User: The target is bacterial 7,8-dihydroneopterin aldolase: MGSLGCIELRGLRVVGTHGALPEEQERAQPFEVDLDVEVDLGQAADSDDLADTVDYARAVQRAAAVVTGESFRLLEGLAGAIARAVLADQRARSVTVTVRKLRPPVAADLASVGVRLTRRSHAGTRPDPGTRPEAGDRPDPGYR

My starting antibody Fv is: VH: QVQLQESGPGLVKPSQTLSLTCSFSGFSLSDKLQQVGWIRQPSGKGLEWLAYINWRDKKTYNPSLKSRLTISKDTSKNQVSLKITSVTAADTAVYFCARVRDNIPAYWGQGTLVTVSS VL: DIQMTQSTSSLSASVGDRVTITCRASQRINNDLAWYQQKPGKAVKLLIYYASVPFSGVPSRFSGSGSGTDYTLTISSLQQEDFATYFCQQSYSLPVTFGQGTKLEIK

The two are predicted to dock like this:
Amino acid sequence: MGSLGCIELRGLRVVGTHGALPEEQERAQPFEVDLDVEVDLGQAADSDDLADTVDYARAVQRAAAVVTGESFRLLEGLAGAIARAVLADQRARSVTVTVRKLRPPVAADLASVGVRLTRRSHAGTRPDPGTRPEAGDRPDPGYR
Amino acid sequence: QVQLQESGPGLVKPSQTLSLTCSFSGFSLSDKLQQVGWIRQPSGKGLEWLAYINWRDKKTYNPSLKSRLTISKDTSKNQVSLKITSVTAADTAVYFCARVRDNIPAYWGQGTLVTVSS
Amino acid sequence: DIQMTQSTSSLSASVGDRVTITCRASQRINNDLAWYQQKPGKAVKLLIYYASVPFSGVPSRFSGSGSGTDYTLTISSLQQEDFATYFCQQSYSLPVTFGQGTKLEIK
């Protein structure tokens, strides 16, 4: 019997090499990441034991490792990878990731441009009915 | 684009010091959380981690080899160096450098073979 | 030190086959597990990290799964360029350690 709670991380600033423009692919720029991690808190709330909850320091480290260790063309790709990395912690039920580009390459006076997405752990998620191309849709030689 | 290239002596005599250099581009060790590491592979054998150095000049060594290893960096040249003292035939291997994050070597060089032989 | 074991040293398979490669850690590693591809004379390529996160640019036929001590790399439809040696690595604690590798050969 679990109680769902949320662990909040705000303002993780990390430099990385992401973006569709050639100069963005060659030069690192600052990004900001927010995470909201949905967790079953029942055991940790009862036990006061770090082993029974999501380690927020580890979530920060994994998110930062994605930003500093990869290169994506789209913010959606970066946010998706961060989400998958945070969900590597088996206690995380879902995560909402916000990624902001702090120096957006647009001809406008903007503080940032960002993407927000939510991803759920497969352990608590029904199978996605649209993930299998079937019959006329069976994955074919083009997948090689 | 992240690229790393190892350079080394090719051949080293026993008891001498082996010196290796990793030259890299597409990132800098002045950038926060960046790391470079050295990994080696003796012929037909598994991979063995040797050392990491990070952006704050923190150095971490494999305990089994720590007394013989020295890692250093030159951030302005985008270079990392590794020295192994008192080499023996057991140090014959292909030596790789890699860009590392969270103890994960993600981008590797092609490796350089070093043979220890009289 | 955490020992990483790949129980199969080589596999034979044909183009189009589904292939699985397993890796076992001597203790729980909290999904701090990476998979690599190595071809002779080439740079080692990272495929999967944190057990299931594909590295950018890696073809979608590569996937990772597992938890605790038991981990699996899956190639869903083997291609000619996939014949190589595959090894796992734990990133949970220093010293980081590698499996001995599984060589994937043409049947």

Where do they meet?

Advisor: Numbering sequentially along each chain, the Fv covers a helical patch bearing target R58, R62, T68, R84 and A88, plus loop residues E70 and F72. The light-chain CDR-L1 and CDR-L2 loops make most of the contact, alongside heavy-chain CDR-H3. All structures and binding outcomes here are computed, with no experiment behind them.

User: Can the light-chain Y50A variant out-bind the starting design?

Advisor: No, it is predicted to fall far short. This CDR-L2 tyrosine rests against target R62 and A85, and with alanine the Fv has no reliable modelled position. The ring probably fills space that a methyl group cannot.

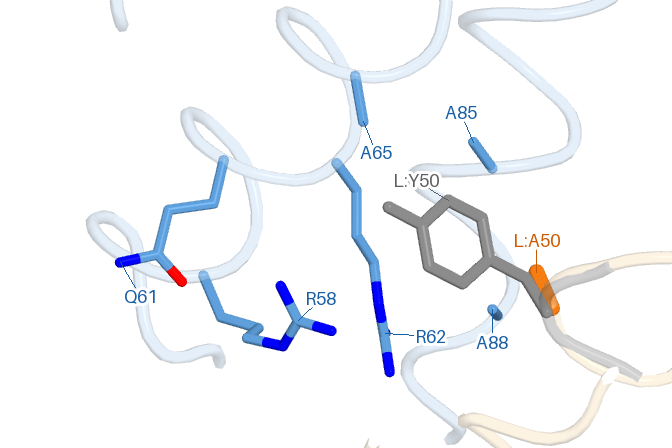
Light-chain Y50A overlaid on the earlier pose near target R62 and A85, with the old side chain gray, the new one orange and target residues blue. These views use one predicted model apiece and draw its polar contacts as dashes; some don't hold up in repeat predictions, and the text doesn't count them.

User: Is light-chain N30Y worth synthesizing for tighter binding?

Advisor: No, it is expected to bind far worse. In CDR-L1, the asparagine's backbone hydrogen-bonds to target R62, whereas the variant finds no convincing fit. A bulky ring may be hard to accommodate here.

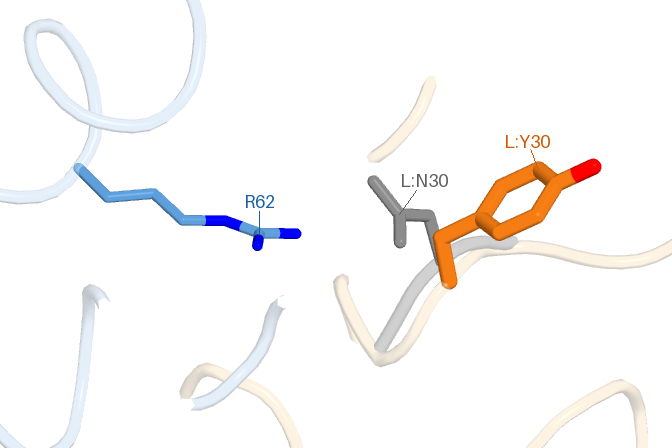
Light-chain N30Y overlaid on the earlier pose beside target R62.

User: How's binding affected by light-chain F55R?

Advisor: Positively, in the prediction. The CDR-L2 phenylalanine lies against target E70, while arginine only grazes G69 and E70. A positive charge plausibly suits that acidic neighbor better. This variant becomes the parent, the design that later mutations build on.

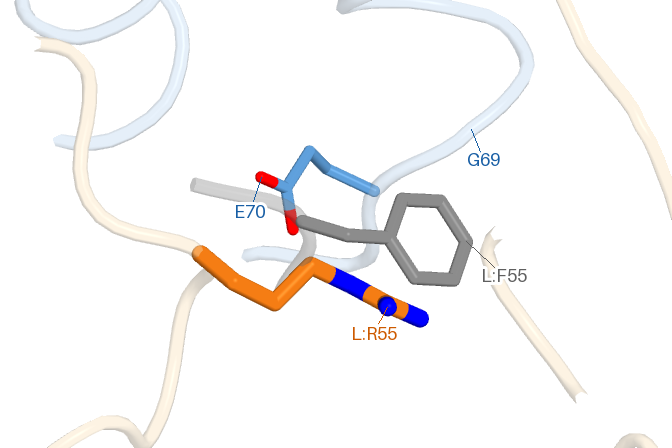
Light-chain F55R with target G69 and E70.

User: Does the Fv bind better with heavy-chain D102N?

Advisor: No, predicted binding is far worse. The CDR-H3 aspartate forms a salt bridge with target R58. Neutral asparagine instead sits against target Q61 and hydrogen-bonds to its backbone, while light-chain Y92 meets target R58. These contacts apparently don't repay the lost charge pair in this parent.

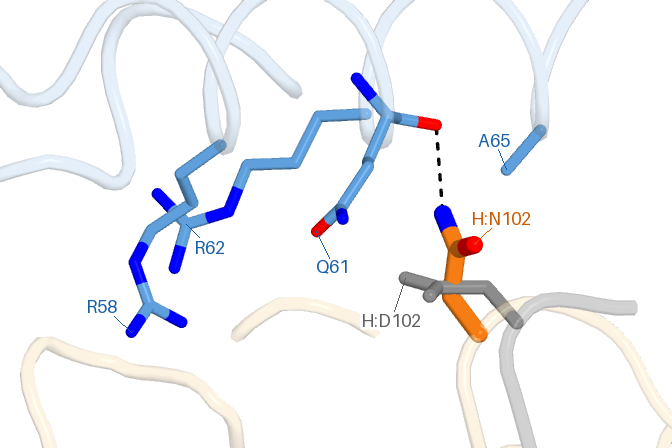
Heavy-chain D102N with target R58 and Q61.

User: Can light-chain D32S out-bind the parent?

Advisor: No, it falls far short in the prediction. This CDR-L1 aspartate pairs with target R58 and R62, and with serine no dependable pose emerges. A short, uncharged side chain presumably cannot hold those arginines.

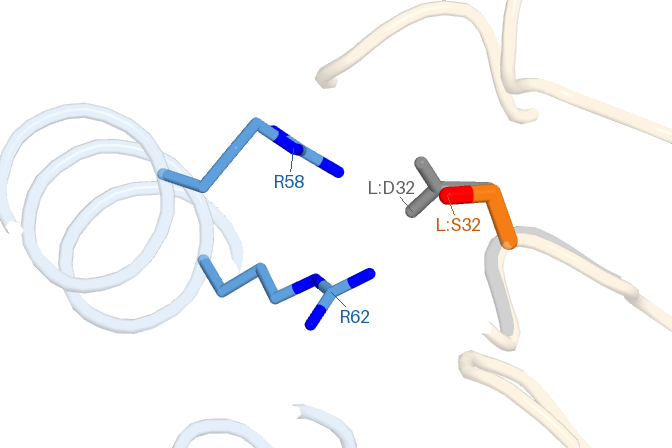
Light-chain D32S superimposed on the parent's pose near target R58 and R62.

User: Is light-chain Y49K worth making?

Advisor: No, expect much weaker binding. This framework tyrosine touches target V66 and E70 and hydrogen-bonds to E70. Lysine could in principle pair with the glutamate, yet the variant cannot be placed with confidence, suggesting that the ring's shape matters.

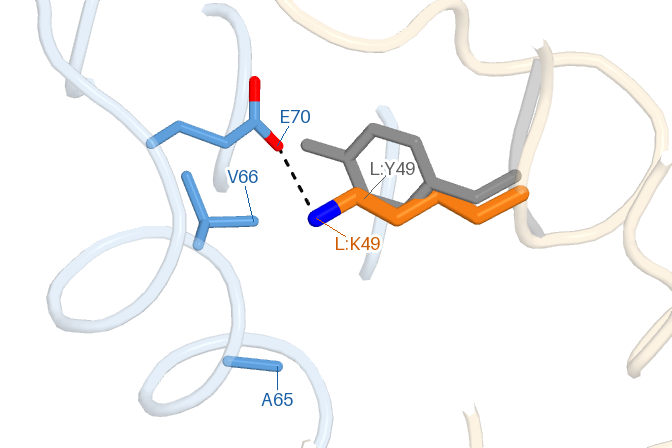
Light-chain Y49K with target V66 and E70.

User: What does light-chain S52I do to binding?

Advisor: It improves predicted binding. In the parent, this CDR-L2 serine has no lasting target contact, while isoleucine nestles against target A88. The pose shifts and heavy-chain R101 loses its packing against target T68, but the new hydrophobic contact seems to outweigh that. The mutation carries forward.

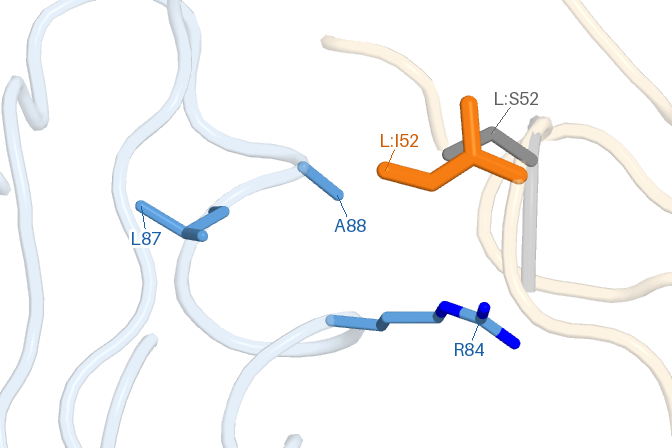
Light-chain S52I with target R84, L87 and A88.

User: Is binding better with heavy-chain D31L and D102N together?

Advisor: No, it is modelled as worse. Heavy-chain position 31, in CDR-H1, makes no consistent contact before or after. Heavy-chain N102 again trades the target R58 salt bridge for Q61, and light-chain Y92 reaches target R58 as the Fv moves. The lost bridge is the likely cost, given the earlier single mutation.

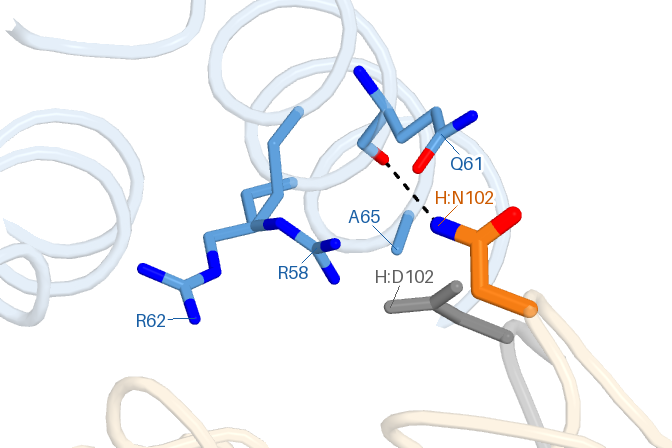
Heavy-chain D102N from this pair, with target R58 and Q61.

User: Can light-chain N30D beat the parent?

Advisor: No, the prediction is a tie. Aspartate keeps the backbone hydrogen bond to target R62 and adds a salt bridge to it, in a shifted pose. It also lies near negatively charged target D89, so attraction and repulsion may cancel.

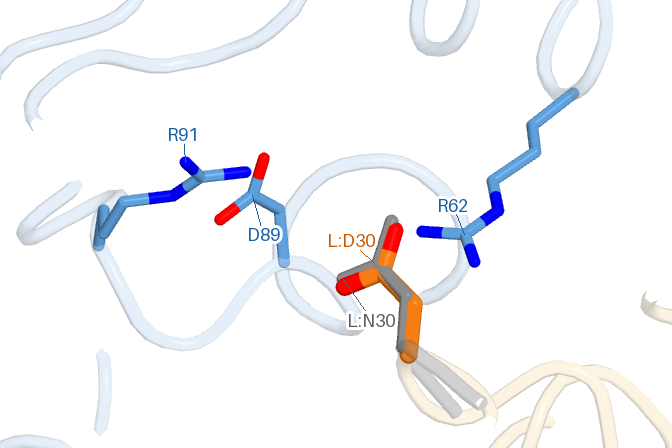
Light-chain N30D with target R62 and D89.

User: Is heavy-chain R101M plus D102N worth synthesizing?

Advisor: Probably not; computed binding looks unchanged. In CDR-H3, R101 touches target A65 and hydrogen-bonds to T68, while methionine lies against A65 and G69. Heavy-chain N102 gives up the target R58 bridge and leans on Q61. The Fv repositions, with heavy-chain Y107 hydrogen-bonding to the target G69 backbone and light-chain Y92 meeting target R58. These gains may offset the missing bridge, but the parent stays.

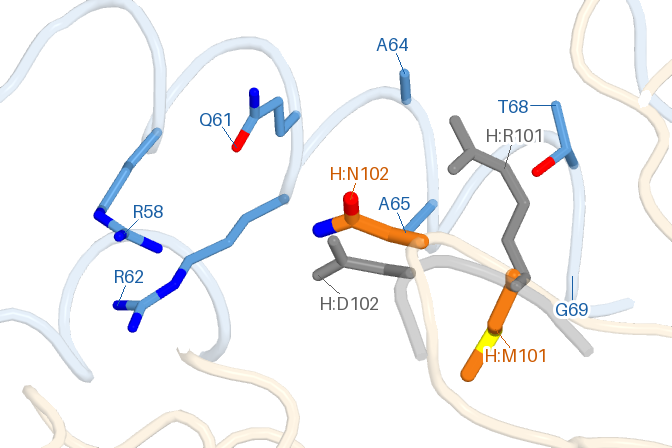
Heavy-chain R101M and D102N with target R58, Q61, A65, T68 and G69.

User: How does heavy-chain D102N alone affect the current parent?

Advisor: Negatively, by a large predicted margin. The target R58 bridge again gives way to packing and a backbone hydrogen bond at Q61. New contacts from light-chain Y50 to target A65 and light-chain Y92 to target R58 don't appear to compensate.

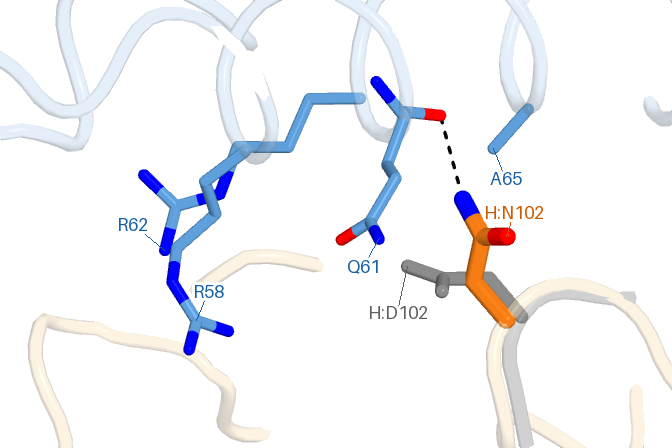
Heavy-chain D102N with target R58, Q61 and A65.

User: Does the Fv bind better with heavy-chain R101M and light-chain N30D?

Advisor: Yes, it is predicted to. Methionine exchanges the arginine's contacts with target A65 and T68 for packing against G69. Aspartate keeps the backbone bond and adds a salt bridge to target R62, still near D89. As the pose adjusts, heavy-chain L33 meets target T68, light-chain R55 settles against target E70, and light-chain Y92 against target P133. Light-chain N30D alone ties and heavy-chain R101M is untested alone, so the gain could come from methionine or from the combination. Both join the parent.

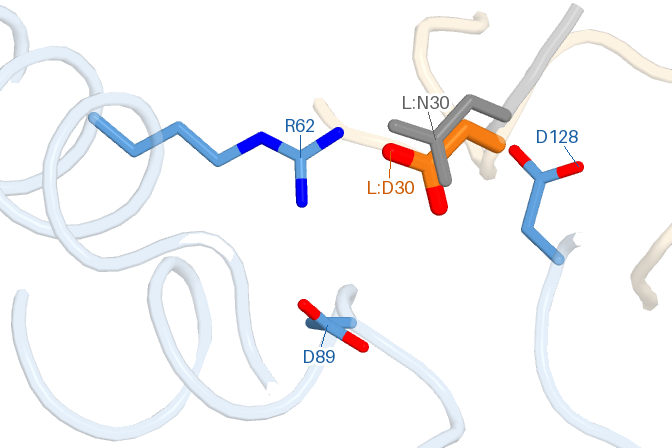
Light-chain N30D from this pair, with target R62, D89 and D128.

User: Can light-chain Y92F out-bind that parent?

Advisor: No, they tie in the prediction. The CDR-L3 tyrosine hydrogen-bonds to the target T131 backbone and lies along R132 and P133. Phenylalanine keeps only the P133 contact, suggesting that the hydroxyl adds little.

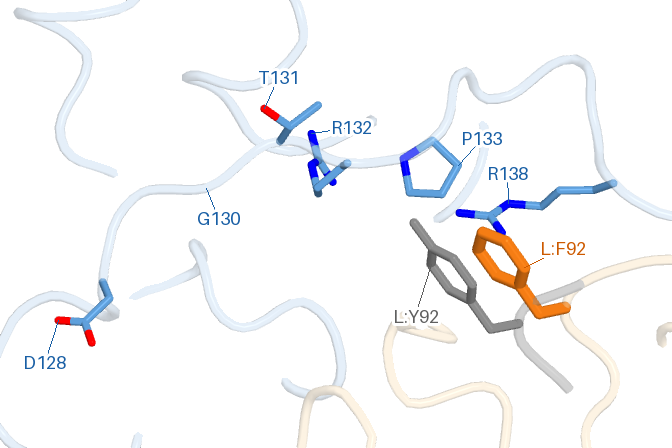
Light-chain Y92F with target T131, R132 and P133.

User: Is light-chain D32K with Y92F worth making?

Advisor: No, it is expected to bind far worse. Lysine loses the aspartate's bridges to target R58 and R62, merely brushing Q61 and R62, and phenylalanine keeps no steady hold on the target loop. In the altered pose, target R58 pairs with light-chain D30 instead of heavy-chain D102. Since Y92F alone ties in the previous round, placing a positive charge beside arginines is the likely cause.

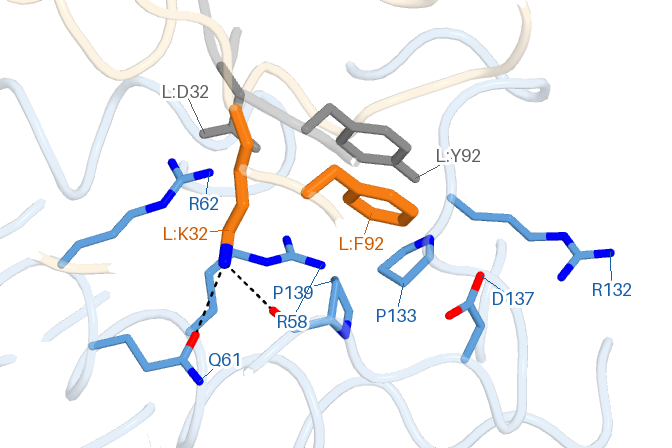
Light-chain D32K and Y92F with target R58, Q61, R62 and P133.

User: How's binding affected by heavy-chain W55H?

Advisor: It isn't, really, as modelled. The pose moves, but neither residue at this CDR-H2 position consistently reaches the target, which may explain the tie.

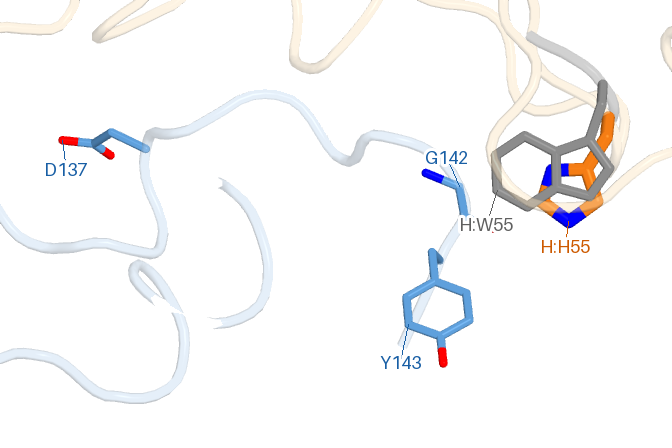
Heavy-chain W55H with target D137, G142 and Y143.

User: Which design comes out best overall?

Advisor: The one carrying heavy-chain R101M and light-chain N30D, S52I and F55R. It has a confidently modelled interface and is predicted to bind far better than the start.

Its sequence is: VH: QVQLQESGPGLVKPSQTLSLTCSFSGFSLSDKLQQVGWIRQPSGKGLEWLAYINWRDKKTYNPSLKSRLTISKDTSKNQVSLKITSVTAADTAVYFCARVMDNIPAYWGQGTLVTVSS VL: DIQMTQSTSSLSASVGDRVTITCRASQRIDNDLAWYQQKPGKAVKLLIYYAIVPRSGVPSRFSGSGSGTDYTLTISSLQQEDFATYFCQQSYSLPVTFGQGTKLEIK

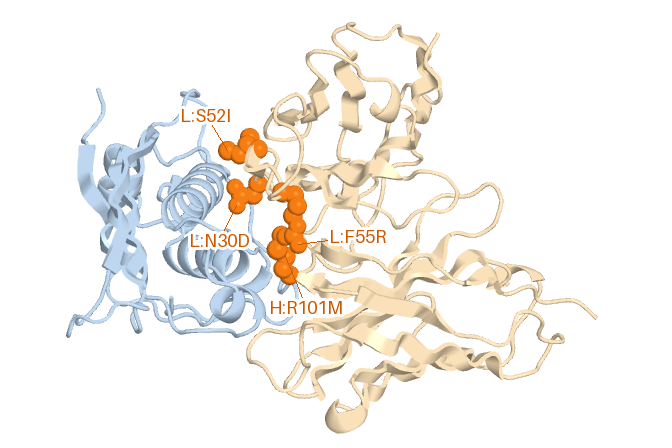
The final complex, with the target pale blue, the Fv pale orange and side chains that differ from the start as orange spheres.

User: What does this target want from a binder?

Advisor: The predictions favor acidic side chains facing its arginines: light-chain D32 against target R58 and R62, and heavy-chain D102 against target R58 and R138. They also favor tyrosines at light-chain 49 and 50, covering target V66 and E70, and R62 and A85, respectively.

Arginine suits light-chain 55, where it ends up bridging to target E70. Isoleucine is favored at light-chain 52, though its contact with target A88 is no longer steady in the final pose. Heavy-chain M101 and light-chain D30 are favored as a pair.

For predicted binding, avoid alanine at light-chain 50, lysine at 49, a bulky ring at 30 and loss of the negative charge at 32. Neutralizing heavy-chain D102 is also costly, breaking even only alongside heavy-chain R101M.